# Fitting a nanobody to a bacterial globin, substitution by substitution

An isoleucine sits on a helix of our target, a bacterial globin domain-containing protein, offering a greasy side chain among polar neighbours. Here we follow a nanobody designed against the surface around it. Every structure and outcome below comes from computation, and none has been checked by experiment.

Target sequence: MLSQKSIDIVKSTAPILKQNGLQITNKMYEIMFSNHPEVKEKFDMSAQADGSQPARLASAIYNYASKIDDLSALKPMVERIANRHVQTHVLPEEYSIVGSSLLQAMQDILGEVITDEVMAAWTEAYQALSDIFIAREHDIYQEQKSVIAP

Starting nanobody: QVQLQESGGGLVQPGGSLRLSCAASGDFDSVLAVGWYRQAPGHQRELVAVKIGEGYSGYTESVKGRFTISRDNARKMVYLQMNSLKPEDTAVYYCNALLGNTGSPRGGLLSYWGQGTQVTVSS

Co-folded model of the target and the binder:
């Protein structure tokens, strides 16, 4: 459950993340592939095919943060991304890998302005978003099983 | 491309108040975050307060409830109101501004610092 305090902090700090979103997401991929080379295969192929993966992720993060108190406004983004993740076989445990890499990248790029309080709020926000995606992706997998039923 | 100059430091008794001012010149409208740092002799520079955008203000634990950061865009000023001062608040205080590096292909943040103003709290 995302607290009102975290919602307020995320909304207030979202503009600085927007201004630095590409730098943050590029740094996130660097951290993630260094610490978890086993996931590189999934992300490198997607990034090559798209050519704009860090920019799209940065845009999605800002879109979530700016609408964090009205999740119904995010449904089209959630649907599009969740379907892509199912197609590329993203696993629930990979969300924690991405999350820790993203949060570290925020601290690395933005430095001490990301206080412990801001970091805690964004950690909560990421967990809430992760839960939304995991739940929606689980439903999509089940729908696919229903179509292919014996 | 922001220059910062602090003022308002001085000698004050414990329990007293000071208001630090930071005058900015240059592209202050593009500043993403402002802050105050301090450095006591023999210590590393530490964050005291930060203001991100218009809605978030953050403080180090030892000054919460006593210090208030504010930003006046029209006057190009950053302030630190310091109340209930203690001897451990004695330090050189530095104003800080963070801008996006829109003139670099690699992006990033540009950090600008003032020269500092001394605050001394002693009985």
């Amino acid at each position: 459950m995302l607290s009102q305090k975290s919602i307020d902090i995320v909304k207030s700090t979202a503009p600085i993340l927007k201004q630095n979103g590409l730098q943050i997401t590029n740094k996130m991929y660097e951290i993630m592939f260094s610490n978890h080379p086993e996931v590189k295969e999934k992300f490198d192929m997607s990034a090559q095919a798209d050519g704009s993966q860090p920019a799209r992720l940065a845009s999605a993060i800002y879109n979530y943060a700016s609408k964090i108190d009205d999740l119904s406004a995010l449904k089209p983004m959630v649907e599009r991304i969740a379907n892509r993740h199912v197609q590329t076989h993203v696993l629930p445990e990979e969300y924690s890998i991405v999350g820790s890499s993203l949060l570290q990248a925020m601290q690395d790029i933005l430095g001490e302005v990301i206080t412990d309080e801001v970091m805690a709020a964004w950690t909560e926000a990421y967990q809430a978003l992760s839960d939304i995606f995991i739940a929606r992706e689980h439903d999509i997998y089940q729908e696919q099983k229903s179509v292919i039923a014996p | 491309q922001v220059q910062l100059q602090e003022s308002g430091g001085g000698l004050v008794q414990p329990g007293g108040s000071l208001r630090l001012s930071c005058a900015a010149s240059g592209d202050f409208d593009s500043v993403l975050a402002v802050g105050w740092y301090r450095q006591a002799p023999g210590h590393q520079r530490e964050l005291v307060a930060v203001k991100i955008g218009e809605g978030y203000s953050g403080y180090t634990e030892s000054v919460k409830g006593r210090f208030t950061i504010s930003r006046d865009n029209a006057r190009k000023m950053v302030y630190l109101q310091m109340n209930s001062l203690k001897p451990e608040d004695t330090a050189v205080y530095y104003c800080n501004a963070l801008l996006g590096n829109t003139g670099s292909p690699r992006g990033g943040l540009l950090s600008y610092w003032g020269q500092g103003t001394q605050v001394t709290v002693s009985s």

Residues are numbered sequentially along each chain, without an antibody numbering scheme. That isoleucine is target I16, and the nanobody meets it with L32 and I52, from the binding loops CDR1 and CDR2. Each variant alters the nanobody and is compared with the running best, initially the starting design.

## Variant 1: V50W/G55T

In CDR2, V50 rests against target V113, while G55 grazes target S12. What happens when both grow?

Result: The variant underperforms in silico. It has no reliable modelled placement, so its contacts are unknown. Tryptophan may be too bulky here, though the threonine could also contribute.

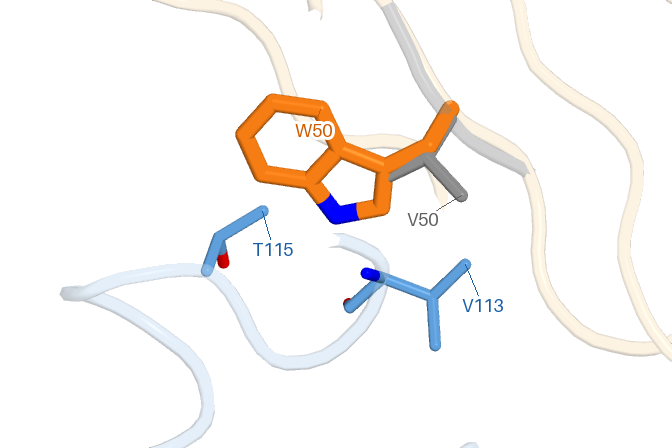
V50W is overlaid on the earlier pose near target V113 and T115, with the old side chain gray, the new one orange and target residues blue. In every panel, a dashed line is a polar contact in that particular model; the discussion ignores those that don't recur across predictions.

## Variant 2: L32R/I52W/G107Q

The nanobody's L32 touches target I16 and Q19, its I52 meets target T13, I16 and V113, and its CDR3 residue G107 skims target Q23. Do arginine, tryptophan and glutamine suit these spots?

Result: Predicted affinity decreases, and no clear pose emerges. Added charge and bulk around target I16 are plausible causes, but their effects cannot be separated.

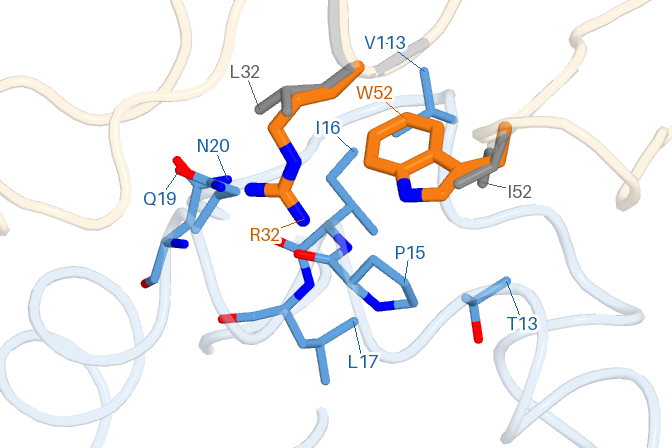
I52W and L32R are overlaid on the earlier pose beside target T13, I16, Q19 and V113.

## Variant 3: L32M/L109I

Both substitutions preserve hydrophobic character. How do they fare where L32 meets target I16 and Q19, and CDR3's L109 meets target N20 and L110?

Result: The pair is expected to hurt. The nanobody's placement becomes uncertain, hinting that leucine's shape matters at one or both positions.

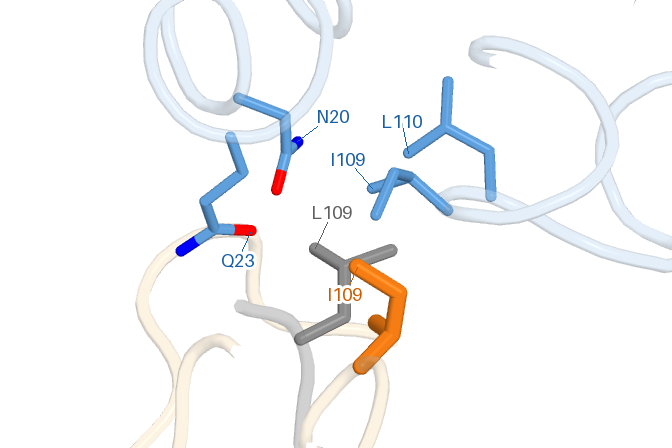
The nanobody's L109I appears with target N20, Q23, I109 and L110.

## Variant 4: G100P/G108Q

In CDR3, G100 has no lasting target contact, and G108 only brushes target N20 and Q23. What comes of replacing these two flexible glycines?

Result: This variant outperforms the start in silico and becomes the running best. Q108 lies against target I109, while P100 still lacks a steady partner. Elsewhere, nanobody R45 gains a salt bridge to target E112, and nanobody L109 forms a hydrogen bond with target I109, backbone to backbone. Proline may stiffen the loop usefully, but neither substitution can claim the gain alone.

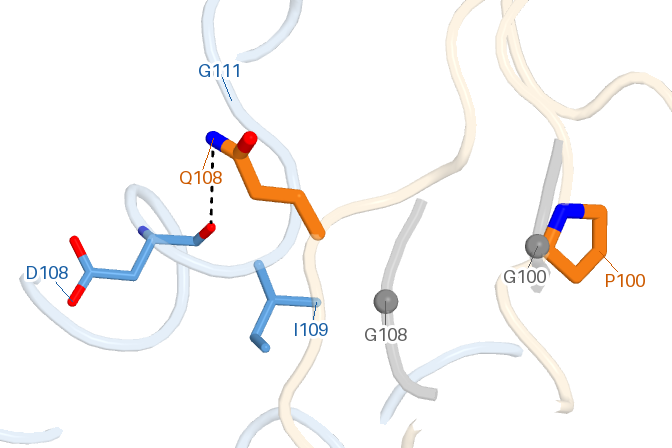
G108Q and G100P are shown with target D108, I109 and G111, with the old nanobody overlaid on the new pose.

## Variant 5: L32D

In the running best, CDR1's L32 leans on target I16. Can aspartate, similarly branched but negatively charged, take its place?

Result: Predicted affinity decreases sharply, leaving no dependable pose. This lone substitution suggests that a carboxylate is a poor partner for target I16, which offers nothing to replace the water a charge sheds on burial.

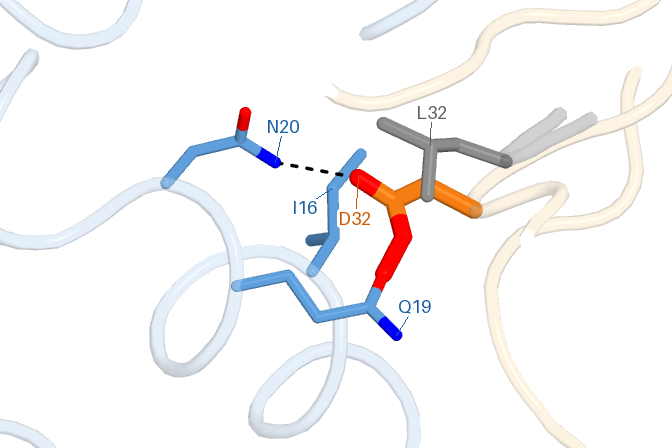
L32D is shown beside target I16, Q19 and N20.

## Variant 6: Y56F/R106F/G107H

CDR2's Y56 nestles against target I9, T13 and V118 and hydrogen-bonds to target T115 and E117. In CDR3, R106 contacts target N26, and G107 grazes target Q23 and I109. How do three new aromatic residues perform?

Result: They underperform badly in silico, with no settled placement. Phenylalanine lacks tyrosine's hydrogen-bonding hydroxyl, a possible cause, although the CDR3 substitutions may matter too.

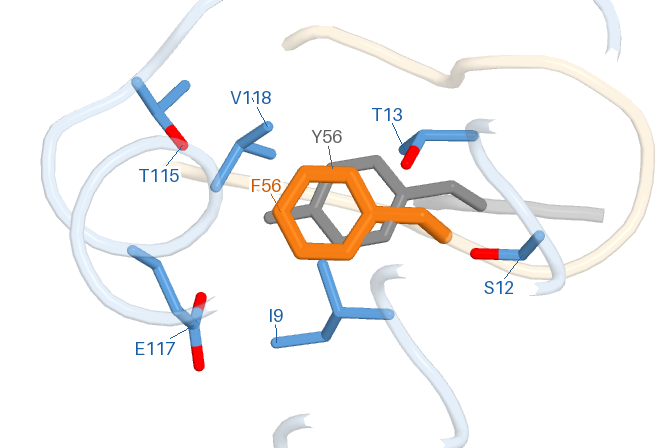
Y56F is shown among target I9, T13, T115, E117 and V118.

## Variant 7: N101D/P105R

CDR3's N101 has a backbone hydrogen bond with target Q23, and P105 lightly touches target Q23 and N26. What does adding two opposite charges do?

Result: The combination is expected to hurt considerably. There is no trustworthy pose to explain why, though losing proline could loosen the loop.

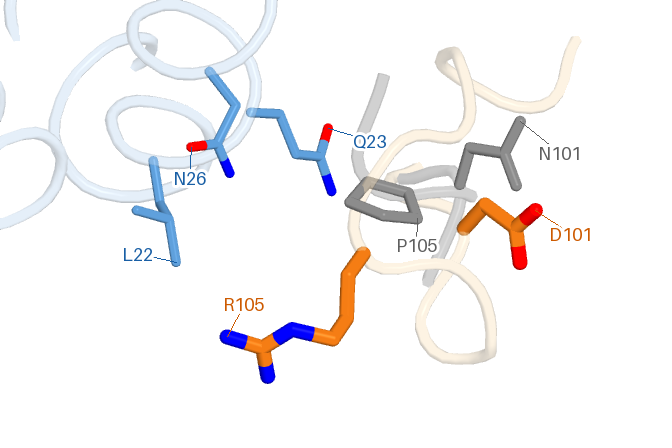
P105R and N101D appear with target L22, Q23 and N26.

## Variant 8: L99S/N101D/R106G

Within CDR3, L99 has no consistent target contact, N101 has its backbone hydrogen bond with target Q23, and R106 rests on target N26. How does N101D fare alongside two smaller residues?

Result: Predicted affinity increases, and all three substitutions join the running best. The pose shifts. S99 and D101 make no steady target contacts, and G106 just reaches target Q19 and Q23.

New packing appears elsewhere: Y56 against target E117, P100 against target Q19, and L109 against target I16. Meanwhile, nanobody Y37 and R45 lose their bonds to target E112, and the backbone bond to target I109 disappears. The benefit may come from reseating the nanobody on the helix, with no single substitution identifiable as the cause. N101D is evidently tolerable in this company.

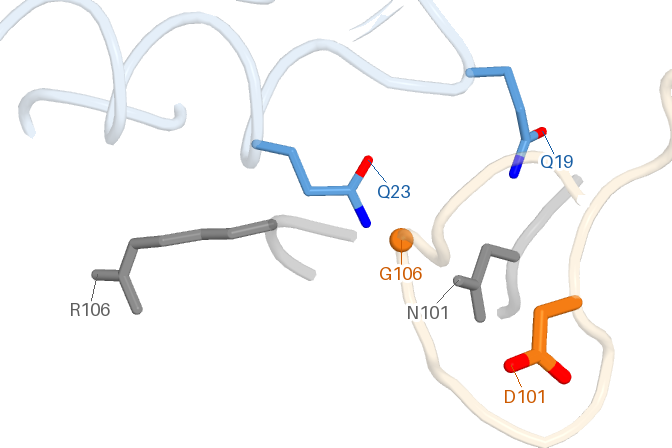
R106G and N101D are shown with target Q19 and Q23, with the old nanobody overlaid on the new pose.

## Variant 9: Y56V/G58D/G106R

Y56 now contacts target I9, T13, E117 and V118, retaining both hydrogen bonds. Nearby G58 skims target E117, and G106 skims target Q19 and Q23. What follows from a valine and two charges?

Result: Predicted affinity decreases steeply, and the pose is unresolved. Valine probably cannot span tyrosine's contacts, and aspartate may repel target E117.

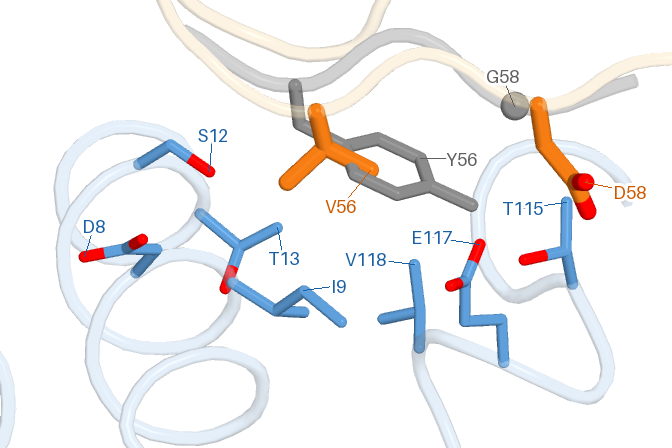
Y56V and G58D appear with target I9, T13, T115, E117 and V118.

## Variant 10: G55D/L98H

G55 sits at the edge of contact with target S12, while CDR3's L98 presses on target V113. Are more polar residues welcome here?

Result: The variant falls far behind the running best in silico and cannot be placed reliably. Histidine may be a poorer partner for the target's valine, or CDR2 may need glycine's flexibility.

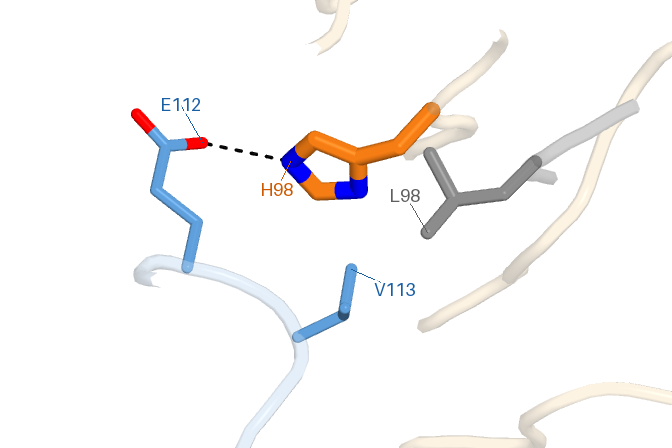
L98H is shown beside target E112 and V113.

## Variant 11: L98W/G107F

L98 contacts target V113, and G107 brushes target Q19, N20 and Q23. What do large aromatic rings bring to these CDR3 positions?

Result: They are expected to hurt greatly. Crowding is a reasonable guess, but no convincing pose is available to confirm it.

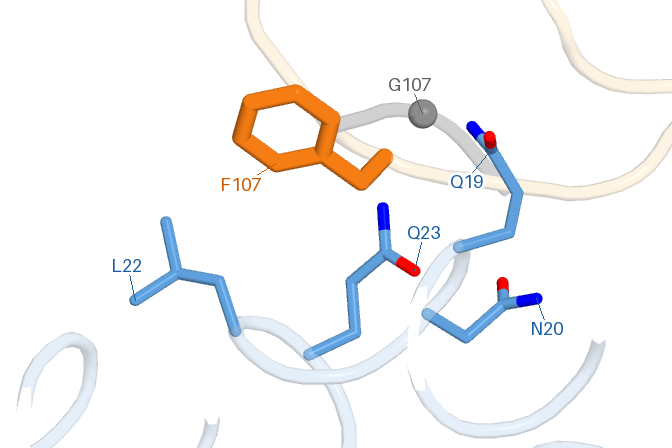
G107F is overlaid on the earlier pose near target Q19, N20, L22 and Q23.

## Variant 12: L32F/V50A

L32 lies against target I16 and Q19, and V50 against target V113. What if the first grows and the second shrinks?

Result: The pair underperforms by a wide margin in silico, and its placement is unclear. Both residues remain nonpolar, so the likely problem is fit: an awkward ring, a gap left by alanine, or both.

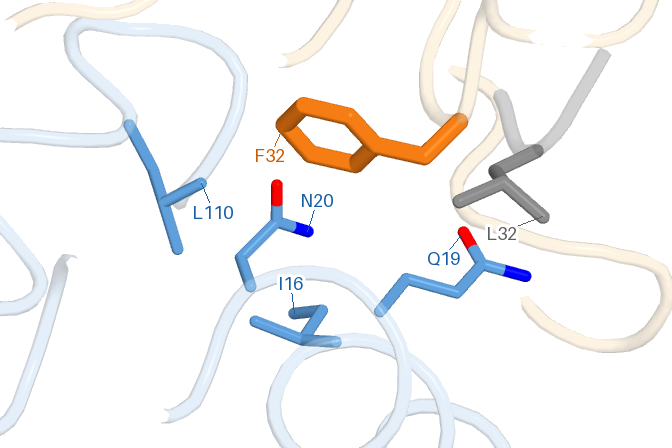
L32F appears with target I16, Q19, N20 and L110.

## Variant 13: Q108G

In the current pose, the nanobody's Q108 rests against target Q23. What happens when it reverts to the original glycine?

Result: Predicted affinity increases, making this the running best. G108 forms backbone hydrogen bonds with target Q19, including one to that residue's own backbone. Removing the side chain probably lets the loop approach the helix closely. Glutamine may have suited the earlier pose, or simply been a passenger alongside G100P.

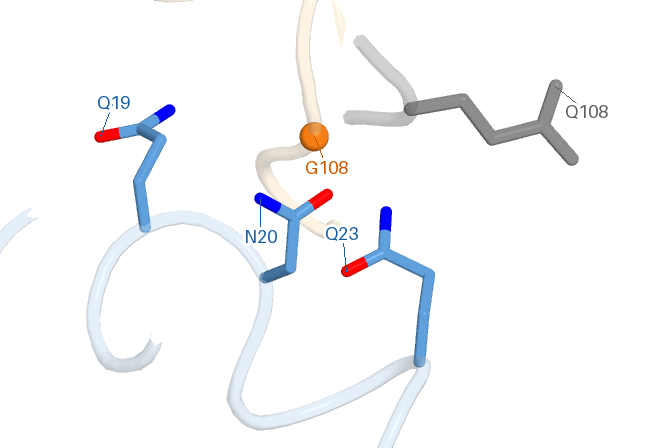
Q108G is shown with target Q19, N20 and Q23.

## Variant 14: L32K/G108T

L32 covers target I16 and Q19, while G108 bonds to target Q19 through its backbone. How do lysine and threonine compare?

Result: A large decrease in predicted affinity follows. K32 still touches target I16 but loses target Q19, and T108 hydrogen-bonds to target Q23 instead of Q19. The new bond apparently cannot compensate for the lost contacts, and lysine's charge beside an isoleucine may add to the cost.

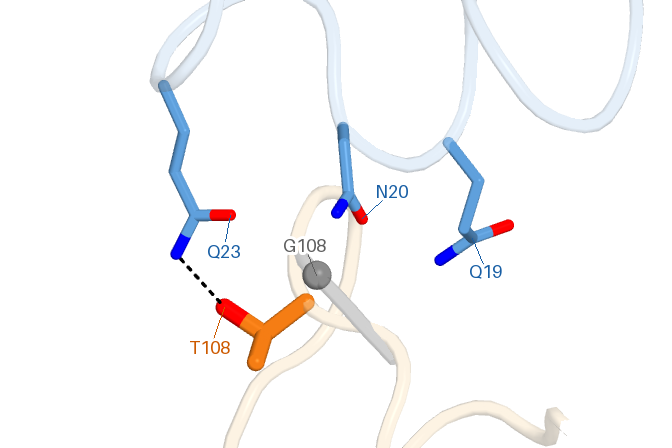
G108T appears beside target Q19, N20 and Q23.

## Variant 15: G53D/G107R

CDR2's G53 grazes target S12, and G107 now has a backbone hydrogen bond with target Q23. Can these positions use charged side chains?

Result: The substitutions are expected to hurt severely, and no firm pose results. Either glycine may permit a turn or close approach that a larger residue disrupts.

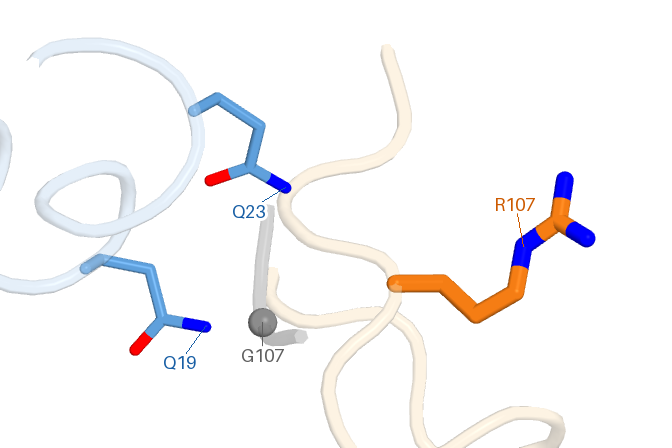
G107R is overlaid on the earlier pose beside target Q19 and Q23.

## Variant 16: A33W

CDR1's A33 makes only glancing contact with target I16. What does a much larger hydrophobic residue do there?

Result: It underperforms heavily in silico, without a credible placement. With nanobody L32, I52 and L109 already around target I16, there is probably too little room for tryptophan.

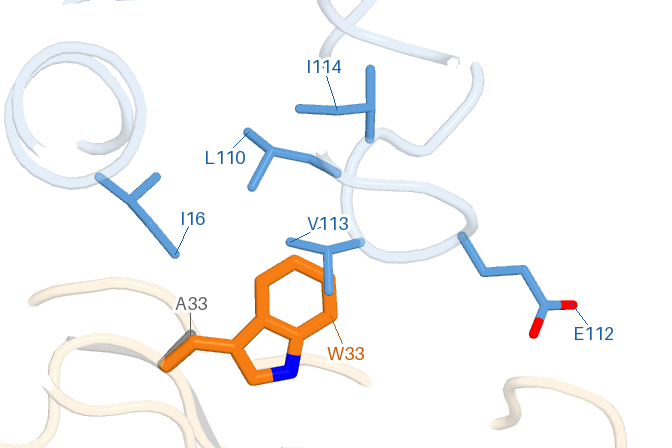
A33W is overlaid on the earlier pose near target I16, L110 and V113.

## Variant 17: Y56V/L109F

Y56 spans target I9, T13, T115, E117 and V118, while nanobody L109 lies on target I16, Q19 and N20. What comes of removing one ring and adding another?

Result: Predicted affinity decreases markedly, and the pose is uncertain. Valine gives up tyrosine's reach and hydroxyl, a likely cost, while phenylalanine's own effect remains unknown.

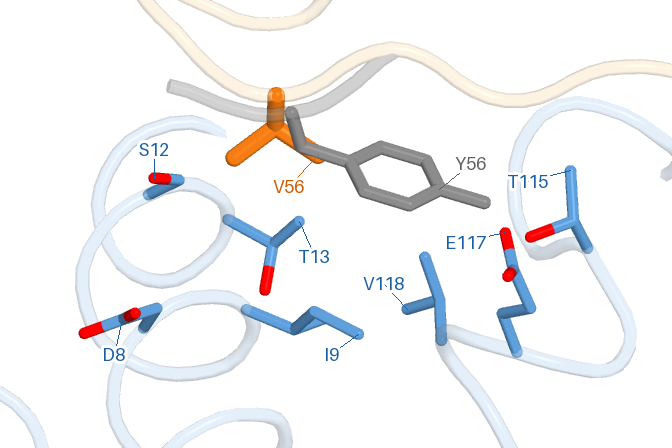
Y56V is overlaid on the earlier pose among target I9, T13, T115, E117 and V118.

## Variant 18: Y56S

Y56 combines broad packing with hydrogen bonds to target T115 and E117. Can serine, with a hydroxyl but no ring, fill that role?

Result: This substitution alone is expected to hurt a great deal. No reliable pose remains. Serine is probably too short to reach the same partners or cover the hydrophobic surface.

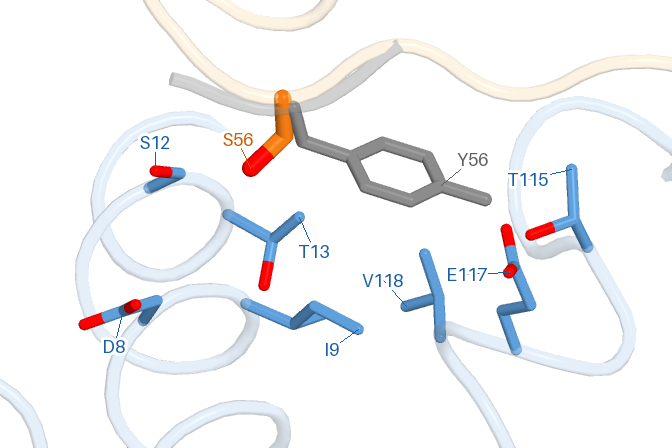
Y56S is overlaid on the earlier pose near target I9, T13, T115, E117 and V118.

## The final design: L99S/G100P/N101D/R106G

The overall best is variant 13, which far outperforms the start in silico. All four retained substitutions lie in CDR3.

Final nanobody: QVQLQESGGGLVQPGGSLRLSCAASGDFDSVLAVGWYRQAPGHQRELVAVKIGEGYSGYTESVKGRFTISRDNARKMVYLQMNSLKPEDTAVYYCNALSPDTGSPGGGLLSYWGQGTQVTVSS

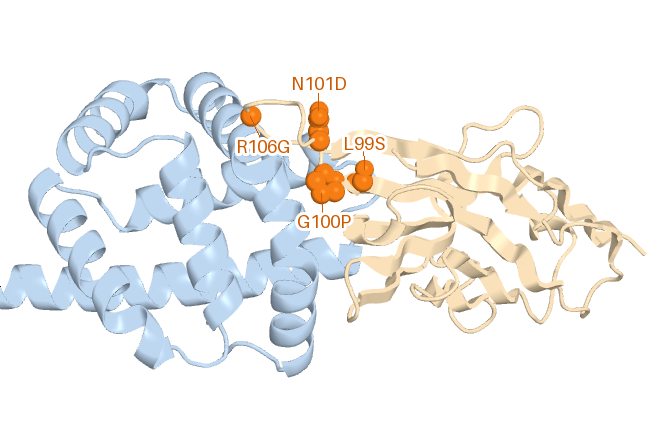
The final complex shows the target in pale blue and the nanobody in pale orange, with side chains that differ from the start as orange spheres.

## What this target wants from a binder

The predictions favor medium-sized aliphatic side chains around target I16, supplied by nanobody L32, I52 and L109. They also favor tyrosine at nanobody position 56, packing against target I9, T13, E117 and V118 while hydrogen-bonding to target T115 and E117. Every variant replacing one of these four underperforms, although only L32D and Y56S do so in isolation. Framework residue L47 adds packing and a backbone hydrogen bond with target E112.

Near target Q19 and Q23, the modelled preference is for close backbone contact. Glycines at nanobody positions 107 and 108 provide the hydrogen bonds, and P100 rests against target Q19.

The predictions argue against charge at nanobody position 32, great bulk at 33 and a small residue at 56. In the final pose they also disfavor glutamine at 108 and, less certainly, other side chains at 107 or 108. They favor keeping the CDR1 and CDR2 contacts intact while adjusting how CDR3 meets the helix.